# Mutational analysis of a minibinder against an Actinomycetes N-acetyltransferase

The target was an N-acetyltransferase from Actinomycetes, possibly a single domain of the enzyme.

Target sequence: MEPSSRASGVRLLHDDDRDRYVALDGDEVVGVLYYGDEPSEEPTVRDLRSTVVAPERNGEGIGSTLVRFALDDVRRRGLMARPTCWFVRGWIQRHRVYADLLAEPSRERTQADPDDERNETL

Starting minibinder, 82 residues: NEEEELEELDKLFKKAIKFLKKLKKKKLSKDKVQKIMLKYFRKKLPKDLFSETEMKFAMKYMSSSSSFINFMIGIFKELLEN

This is the structural model for those sequences.
Amino acid sequence: MEPSSRASGVRLLHDDDRDRYVALDGDEVVGVLYYGDEPSEEPTVRDLRSTVVAPERNGEGIGSTLVRFALDDVRRRGLMARPTCWFVRGWIQRHRVYADLLAEPSRERTQADPDDERNETL
Amino acid sequence: NEEEELEELDKLFKKAIKFLKKLKKKKLSKDKVQKIMLKYFRKKLPKDLFSETEMKFAMKYMSSSSSFINFMIGIFKELLEN
């Protein structure tokens, strides 16, 4: 197991093969942040989709630690983030130093659906 | 400014916790809890804050409405504290 940052008594690692950040207590997975990358955007956007923490460990800061770890990694790699996960959105609202990493909402992409009216009066 | 927005957000989270504690005491079915909770969140929280899909998924795996409500309280407490 590669060493990782430690907060709240857990180890953190980036499981790149499975598009997730993982919190471990010993050998036990106690939290996961799942993502998906959107490489068609420049810079690439990492869509932070779901944060799951073992229910019995709720309130120990594991979810917050995962979000911080992921956003630090996003910044280190020169990516942007999309906070699809509501926990990530709530967390960033209280930690505005990470707000510069946020990709614009994909309003234009939503309007580019085949059935949407176009914003093409542009 | 950001400090005022943070304080308002914290107030909303604290109110949500109080609401959830009161809801827990009513000992309602999971379906009823889900309906009431979603109505509250849509009306009282920032509109893009919560994920109905994640909440419904978590509810599916909780054995009772009390367990689900405790889960949600834990999330709001974590956001306030971390």

The site centred on a target helix bearing Trp86, Phe87, Arg89 and Arg94, and on the start of another helix at Gly63 and Ser64. Binder helix 4 lay across both, binder helix 1 met Arg94, and binder helix 3 and the loop before it met Trp86 and Arg89.

All structures and binding changes were computed, not measured in the laboratory. Each mutant was made from, and compared with, the best design at that point, called the reference.

## Helix 4 and the surface around target Trp86

The Ile75→Tyr, Glu78→Ser mutant was predicted to be less able to bind the target. In the reference, binder Ile75 rested on target Trp86, and binder Glu78 hydrogen-bonded to target Gly63 and Ser64. The mutant could not be placed reliably, so either the added bulk or the lost carboxylate may have been responsible.

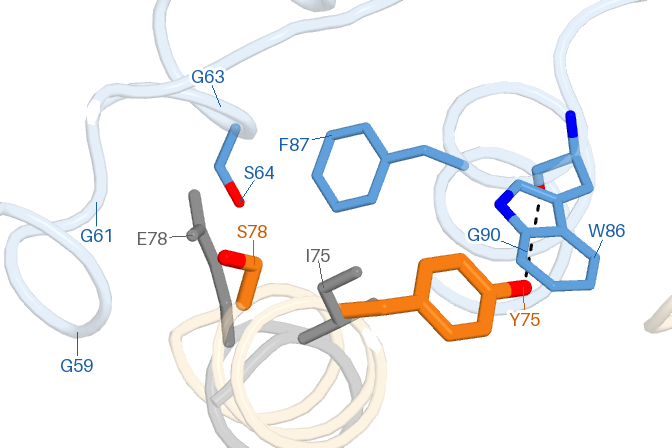
Glu78→Ser and Ile75→Tyr near target Gly63, Ser64, Trp86 and Phe87, with old side chains gray, new ones orange and target residues blue. These views use one predicted model apiece and draw its polar contacts as dashes; only those that persist from model to model count as bonds in the text.

With Asp48→Trp and Glu78→Phe, the modelled complex seemed more loosely bound, and its geometry was uncertain. Binder Asp48 had bonded to target Arg89 through its backbone, which tryptophan could in principle also do. Phenylalanine cannot replace the hydrogen bonds of the Glu78 side chain, making it the likelier cause.

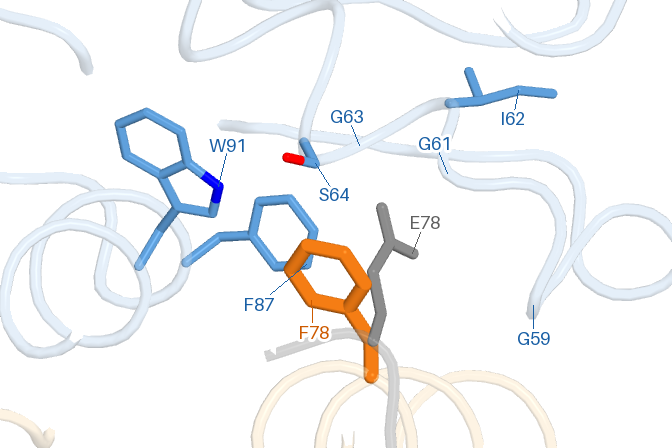
Glu78→Phe near target Gly61, Gly63, Ser64 and Phe87.

Predicted affinity decreased following Glu78→Lys alone. No dependable pose emerged, but the old contacts suggested a reason. Backbone NH groups at the start of a helix, such as those of target Gly63 and Ser64, favor a negatively charged acceptor, and lysine is a positively charged donor.

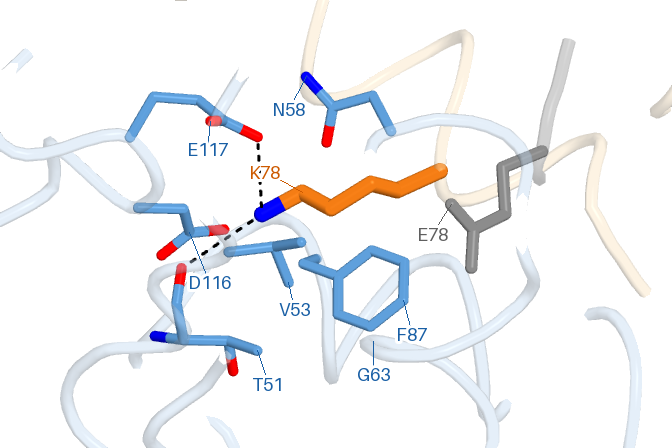
Glu78→Lys with target Asn58, Gly63 and Phe87.

Judged against the reference, Glu54→Leu with Glu81→Ala diminished predicted binding. Binder Glu54 had lain against target Trp86, whereas binder Glu81 had no stable partner. Leucine might seem a natural neighbour for tryptophan, but the mutant had no well-defined placement, and the two effects could not be separated.

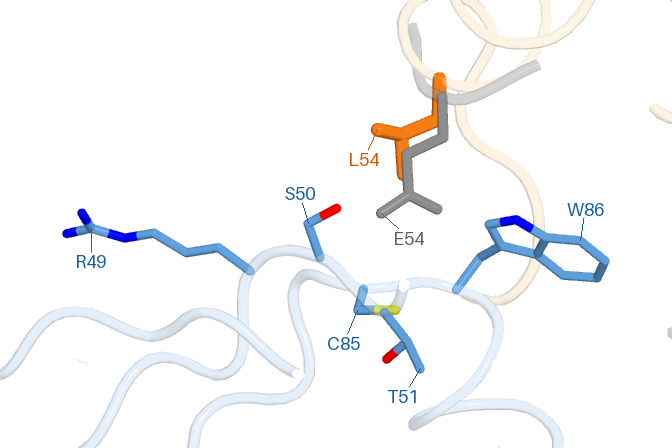
Glu54→Leu, overlaid on the reference pose, near target Arg49, Cys85 and Trp86.

The Leu49→Glu, Glu54→Lys mutant was expected to bind less tightly than the reference. Binder Leu49 had leaned on target Arg89 and bonded to it through the backbone. The new contacts were unresolved; losing the leucine or reversing the charge beside target Trp86 could each have contributed.

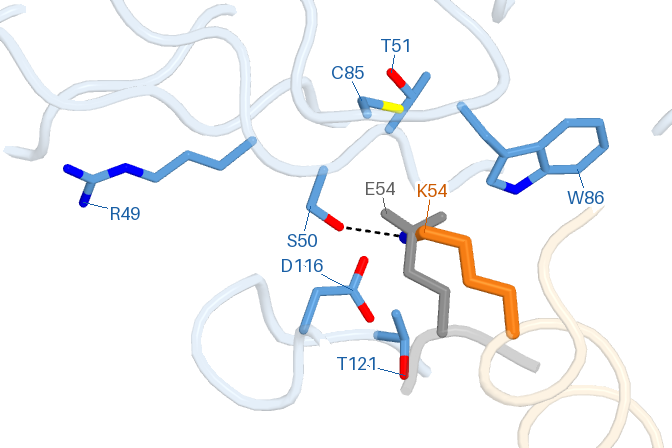
Glu54→Lys with target Arg49, Cys85 and Trp86.

Leu49→Phe with Leu79→Val was predicted to weaken binding. Binder Leu79 had nestled among target Phe87, Gly90 and Trp91, where the glycine leaves room for a side chain. Valine is shorter and less suited to a helix, although the larger ring at binder position 49 may also have mattered. No credible pose was available to decide.

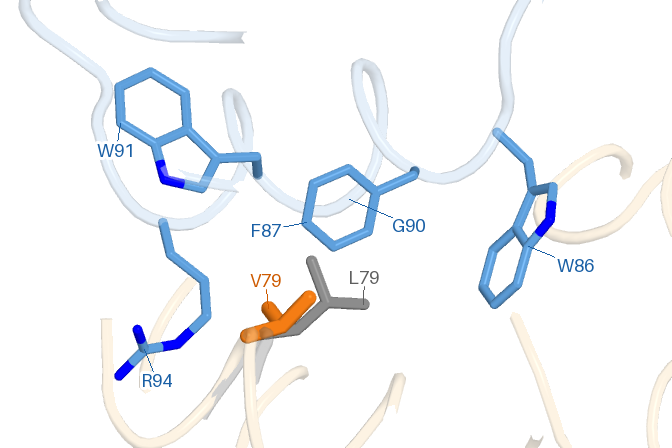
Leu79→Val, overlaid on the reference pose, near target Phe87, Gly90 and Trp91.

The Phe57→His, Ile75→Asn mutant was predicted to be better able to bind, and it became the reference. Binder Asn75 touched target Phe87 as well as Trp86, the isoleucine's only partner, and binder Leu79 gained contact with Trp86. The small amide may have let helix 4 settle against both rings. Binder position 57 had no persistent contact before or after, but an indirect contribution remained possible.

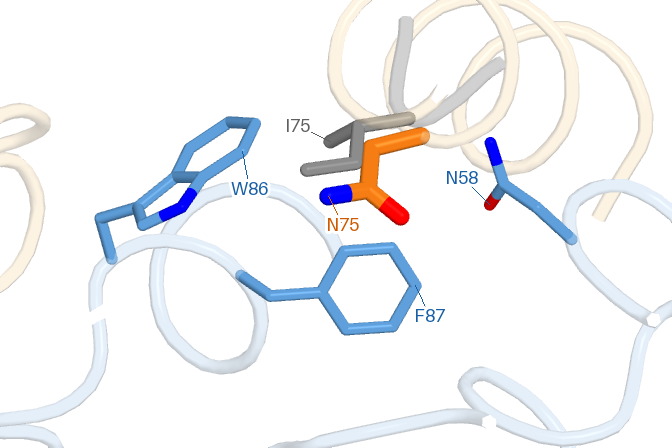
Ile75→Asn with target Asn58, Trp86 and Phe87.

## The acidic contacts of helices 3 and 4

With Glu2→Ser and Glu54→Ile, the computed complex seemed more loosely bound. Binder Glu2 had no stable contact in this reference, while binder Glu54 both touched target Trp86 and hydrogen-bonded to its backbone. Isoleucine cannot make that bond, a plausible explanation even though the mutant's position was uncertain.

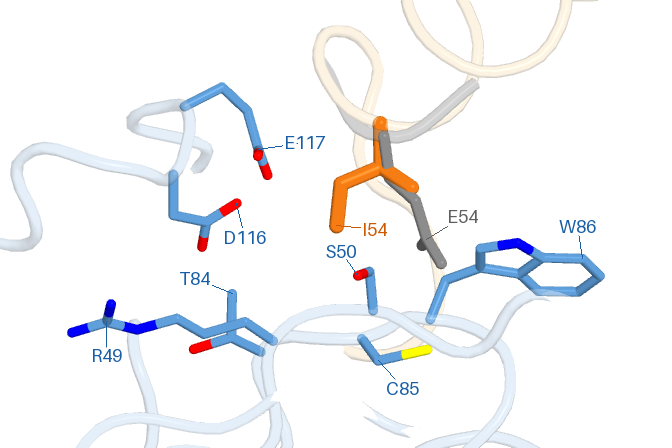
Glu54→Ile with target Thr84, Cys85 and Trp86.

Following Glu78→Asp, predicted affinity increased greatly, and the mutation was carried forward. In the reference, the hydrogen bonding of binder Glu78 had narrowed to the backbone of target Ser64. Aspartate kept that bond and recovered those to the Gly63 backbone and the Ser64 side chain. Being shorter and less flexible, it probably held the same charge more precisely over the start of the target helix.

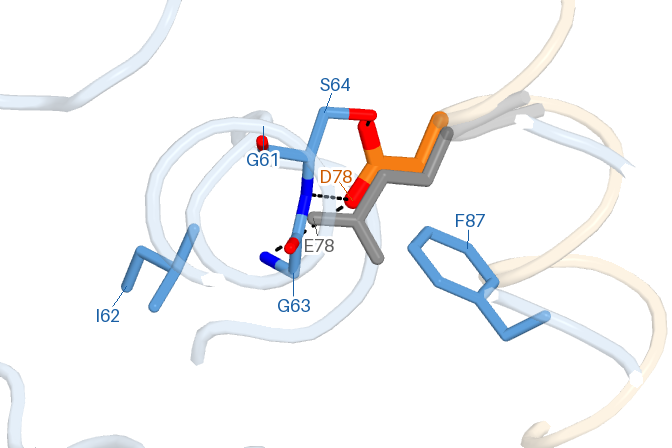
Glu78→Asp near target Gly61, Gly63, Ser64 and Phe87, with the old binder overlaid on the new pose.

Relative to the new reference, Leu49→Gly with Glu54→Asn sharply diminished computed binding. Binder Leu49 had touched target Trp86 and Arg89, and binder Glu54 had engaged target Cys85 and Trp86 while forming a salt bridge with Arg89. Neither replacement kept a lasting contact, and the binder sat differently. A more flexible loop and a lost charge may both have loosened this patch.

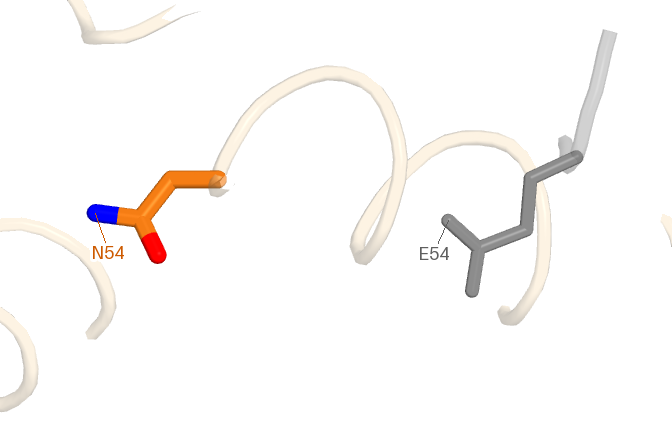
Glu54→Asn, with the old binder overlaid on the new pose and no target residue in drawing range.

## The face toward target Arg89 and Arg94

The Leu6→Met mutant was expected to bind far less tightly than the reference. Binder Leu6, in helix 1, had rested against target Arg94, and the mutant gave no trustworthy pose. Branched leucine may fit there better than flexible methionine, but the contacts did not explain so large an effect.

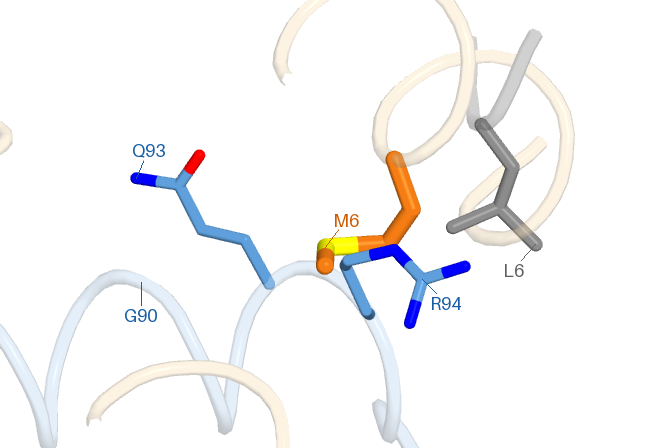
Leu6→Met, overlaid on the reference pose, near target Gly90, Gln93 and Arg94.

Thr53→Glu with Glu54→Asn was predicted to weaken binding. Binder position 53 had no regular target partner in either form. Binder Asn54 only grazed target Arg49, Thr84, Cys85 and Trp86, without the glutamate's bond to the Trp86 backbone or its salt bridge to Arg89. Those losses probably outweighed a new contact between binder Asp78 and target Ser64.

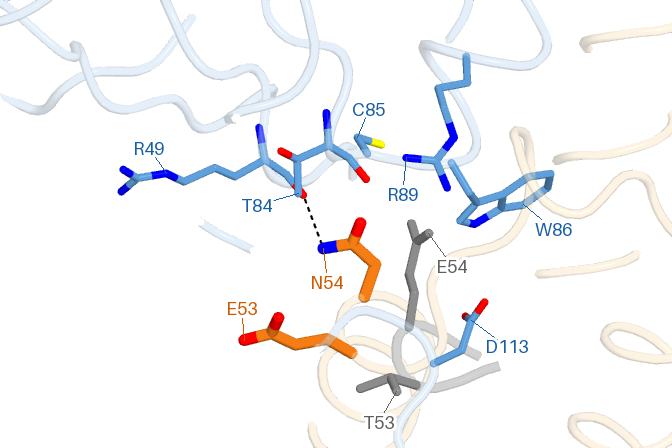
Glu54→Asn and Thr53→Glu with target Arg49, Cys85, Trp86 and Arg89.

The Leu9→Glu, Asp48→Leu mutant was predicted to be far better able to bind, and both mutations were retained. Binder Glu9 traded nonpolar contact with target Gln93 and Arg94 for a salt bridge to Arg94. Binder Leu48 kept the backbone bond to target Arg89 and added contact with Trp86. Each suited its partner, so neither could be credited alone.

The pose also shifted, bringing binder Tyr61 onto target Tyr34 and Val52, and binder Met62 onto target Pro55. In exchange, binder Leu49 no longer pressed against Trp86 and Arg89, and binder Leu80 lost its backbone bond to Arg94.

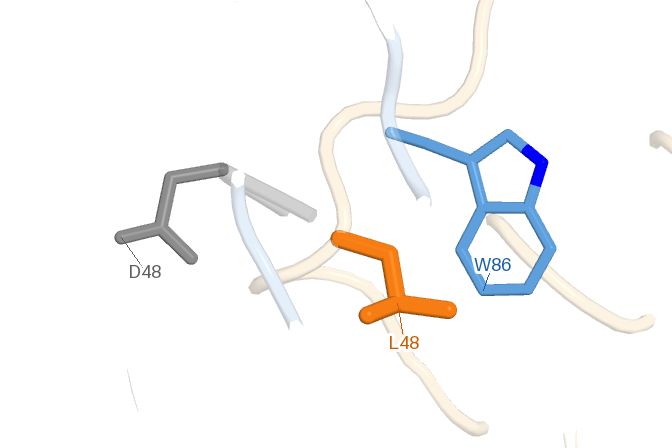
Asp48→Leu beside target Trp86, with the old binder overlaid on the new pose.

## Helix 4 and the target strand around Val52

With Phe71→Asn and Glu81→Lys, the modelled complex seemed much more loosely bound. Binder Phe71 had covered target Thr51, Val52 and Val53. Asn71 instead hydrogen-bonded to the backbone of Thr51 and Val53, binder Lys81 bonded to that of target Gly59, and binder Met62 moved from target Pro55 to Val52. The new bonds, which must compete with water, apparently did not repay the loss of the ring.

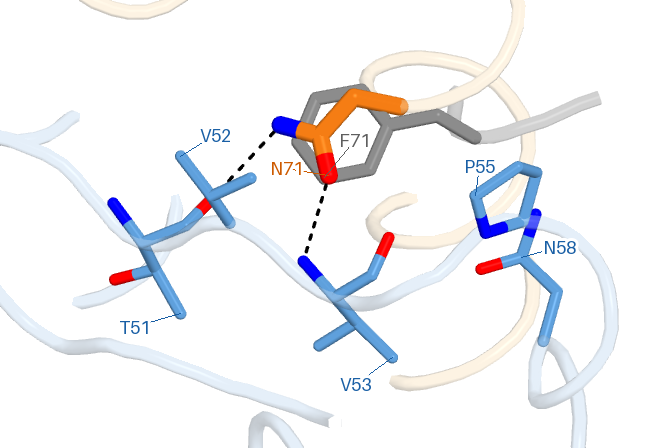
Phe71→Asn with target Thr51, Val52 and Val53.

Computed affinity fell steeply following Ser67→Leu and Leu79→Glu. Binder Ser67 had only brushed target Pro55, whereas binder Leu79 sat among target Trp86, Phe87, Gly90 and Trp91. A charge in that nonpolar hollow was the more probable cause, although the mutant could not be positioned with confidence.

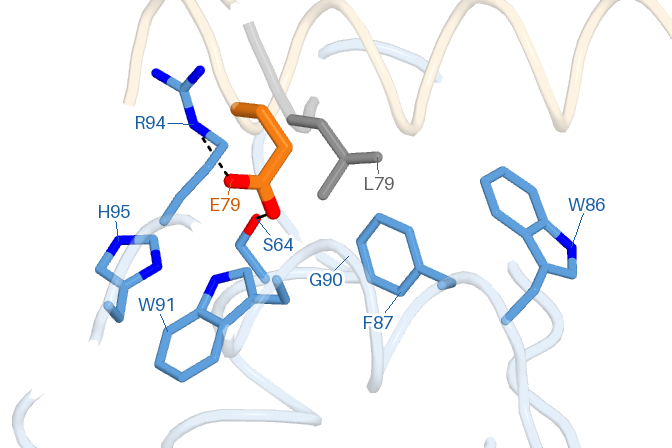
Leu79→Glu with target Trp86, Phe87, Gly90 and Trp91.

The Glu54→Asn, Phe71→Asn mutant was predicted to associate far less readily than the reference. It lacked both the carboxylate that had bonded to the target Trp86 backbone and the ring that had covered the target strand. No clear binding mode remained, consistent with weakening separate parts of the interface at once.

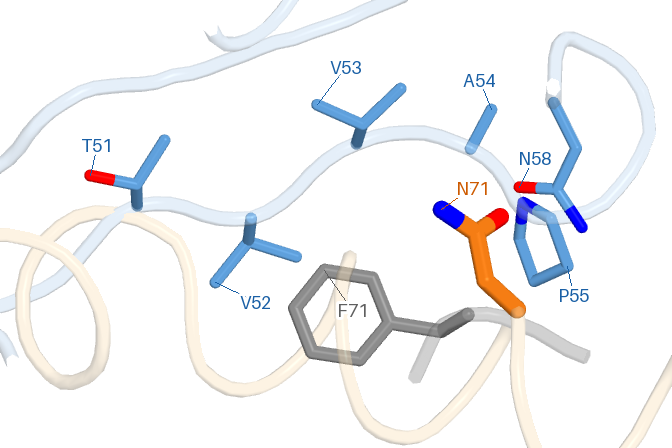
Phe71→Asn, overlaid on the reference pose, near target Thr51, Val52 and Val53.

Judged against the reference, Met62→Phe with Ser63→Lys diminished predicted binding. In this binder loop, Phe62 kept the methionine's contact with target Pro55 and added target Val52, while position 63 had no consistent partner in either form. The contacts did not account for the decline.

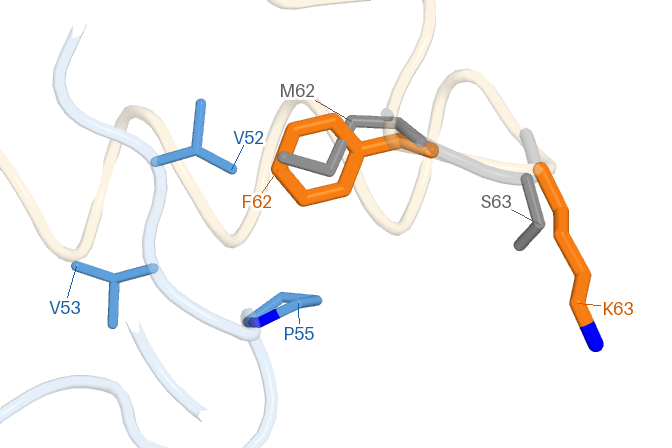
Met62→Phe and Ser63→Lys with target Val52, Val53 and Pro55.

The Ser67→Ala, Phe71→Asn mutant was expected to bind far less tightly. Binder Ala67 lost the serine's light touch on target Pro55, and binder Asn71 left the strand, merely skimming target Asn58. Binder Leu49, Glu54 and Tyr61 also lost contacts with target Arg89, Cys85 and Val52, respectively, suggesting that the ring had helped to seat the whole binder.

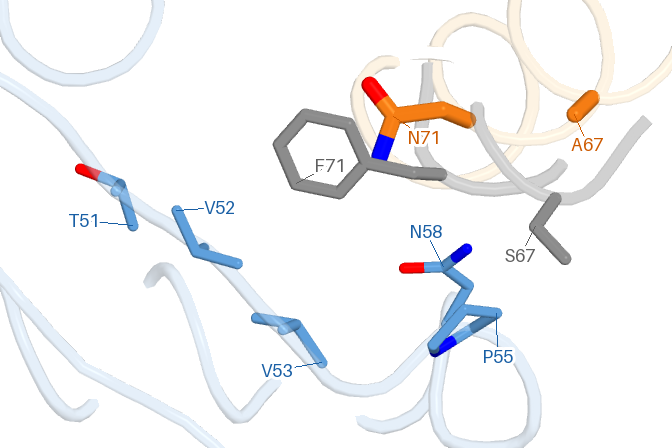
Phe71→Asn and Ser67→Ala with target Thr51, Val53, Pro55 and Asn58.

## The interface as a whole

The best design carried Leu9→Glu, Asp48→Leu, Phe57→His, Ile75→Asn and Glu78→Asp. It was predicted to bind far better than the starting design, with a confidently modelled interface.

Final sequence: NEEEELEEEDKLFKKAIKFLKKLKKKKLSKDKVQKIMLKYFRKKLPKLLFSETEMKHAMKYMSSSSSFINFMIGNFKDLLEN

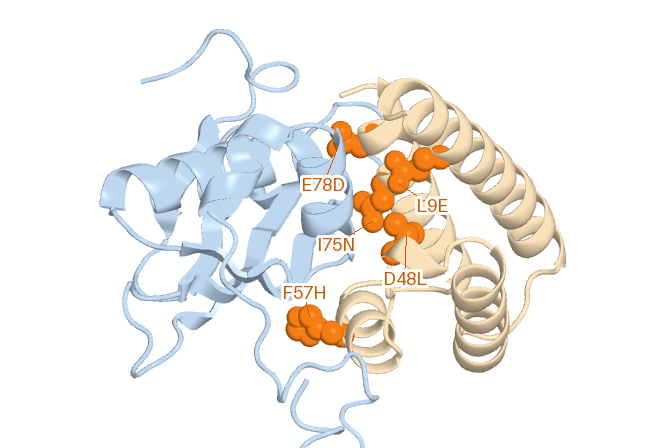
The final complex, with the target pale blue, the binder pale orange and side chains that differ from the start as orange spheres.

The predictions most clearly favored a short carboxylate at binder position 78, facing target Gly63 and Ser64. In single mutants, aspartate did much better than glutamate, and lysine did worse. Beside target Arg94, leucine was strongly preferred to methionine at binder position 6.

The other preferences rested on paired mutations and were less certain. Around target Trp86 and Phe87, the predictions favored leucines at binder positions 48 and 79, asparagine at 75 (introduced with His57), and a glutamate at 54 able to reach the target backbone. They also favored an acid at binder position 9, joining Asp10 against target Arg94, and phenylalanine at binder position 71 over the target strand.

The changes to avoid were removing the acid at binder position 54 or 78, shortening or charging Leu79, and exchanging Phe71 for a small polar residue, even one that formed new hydrogen bonds.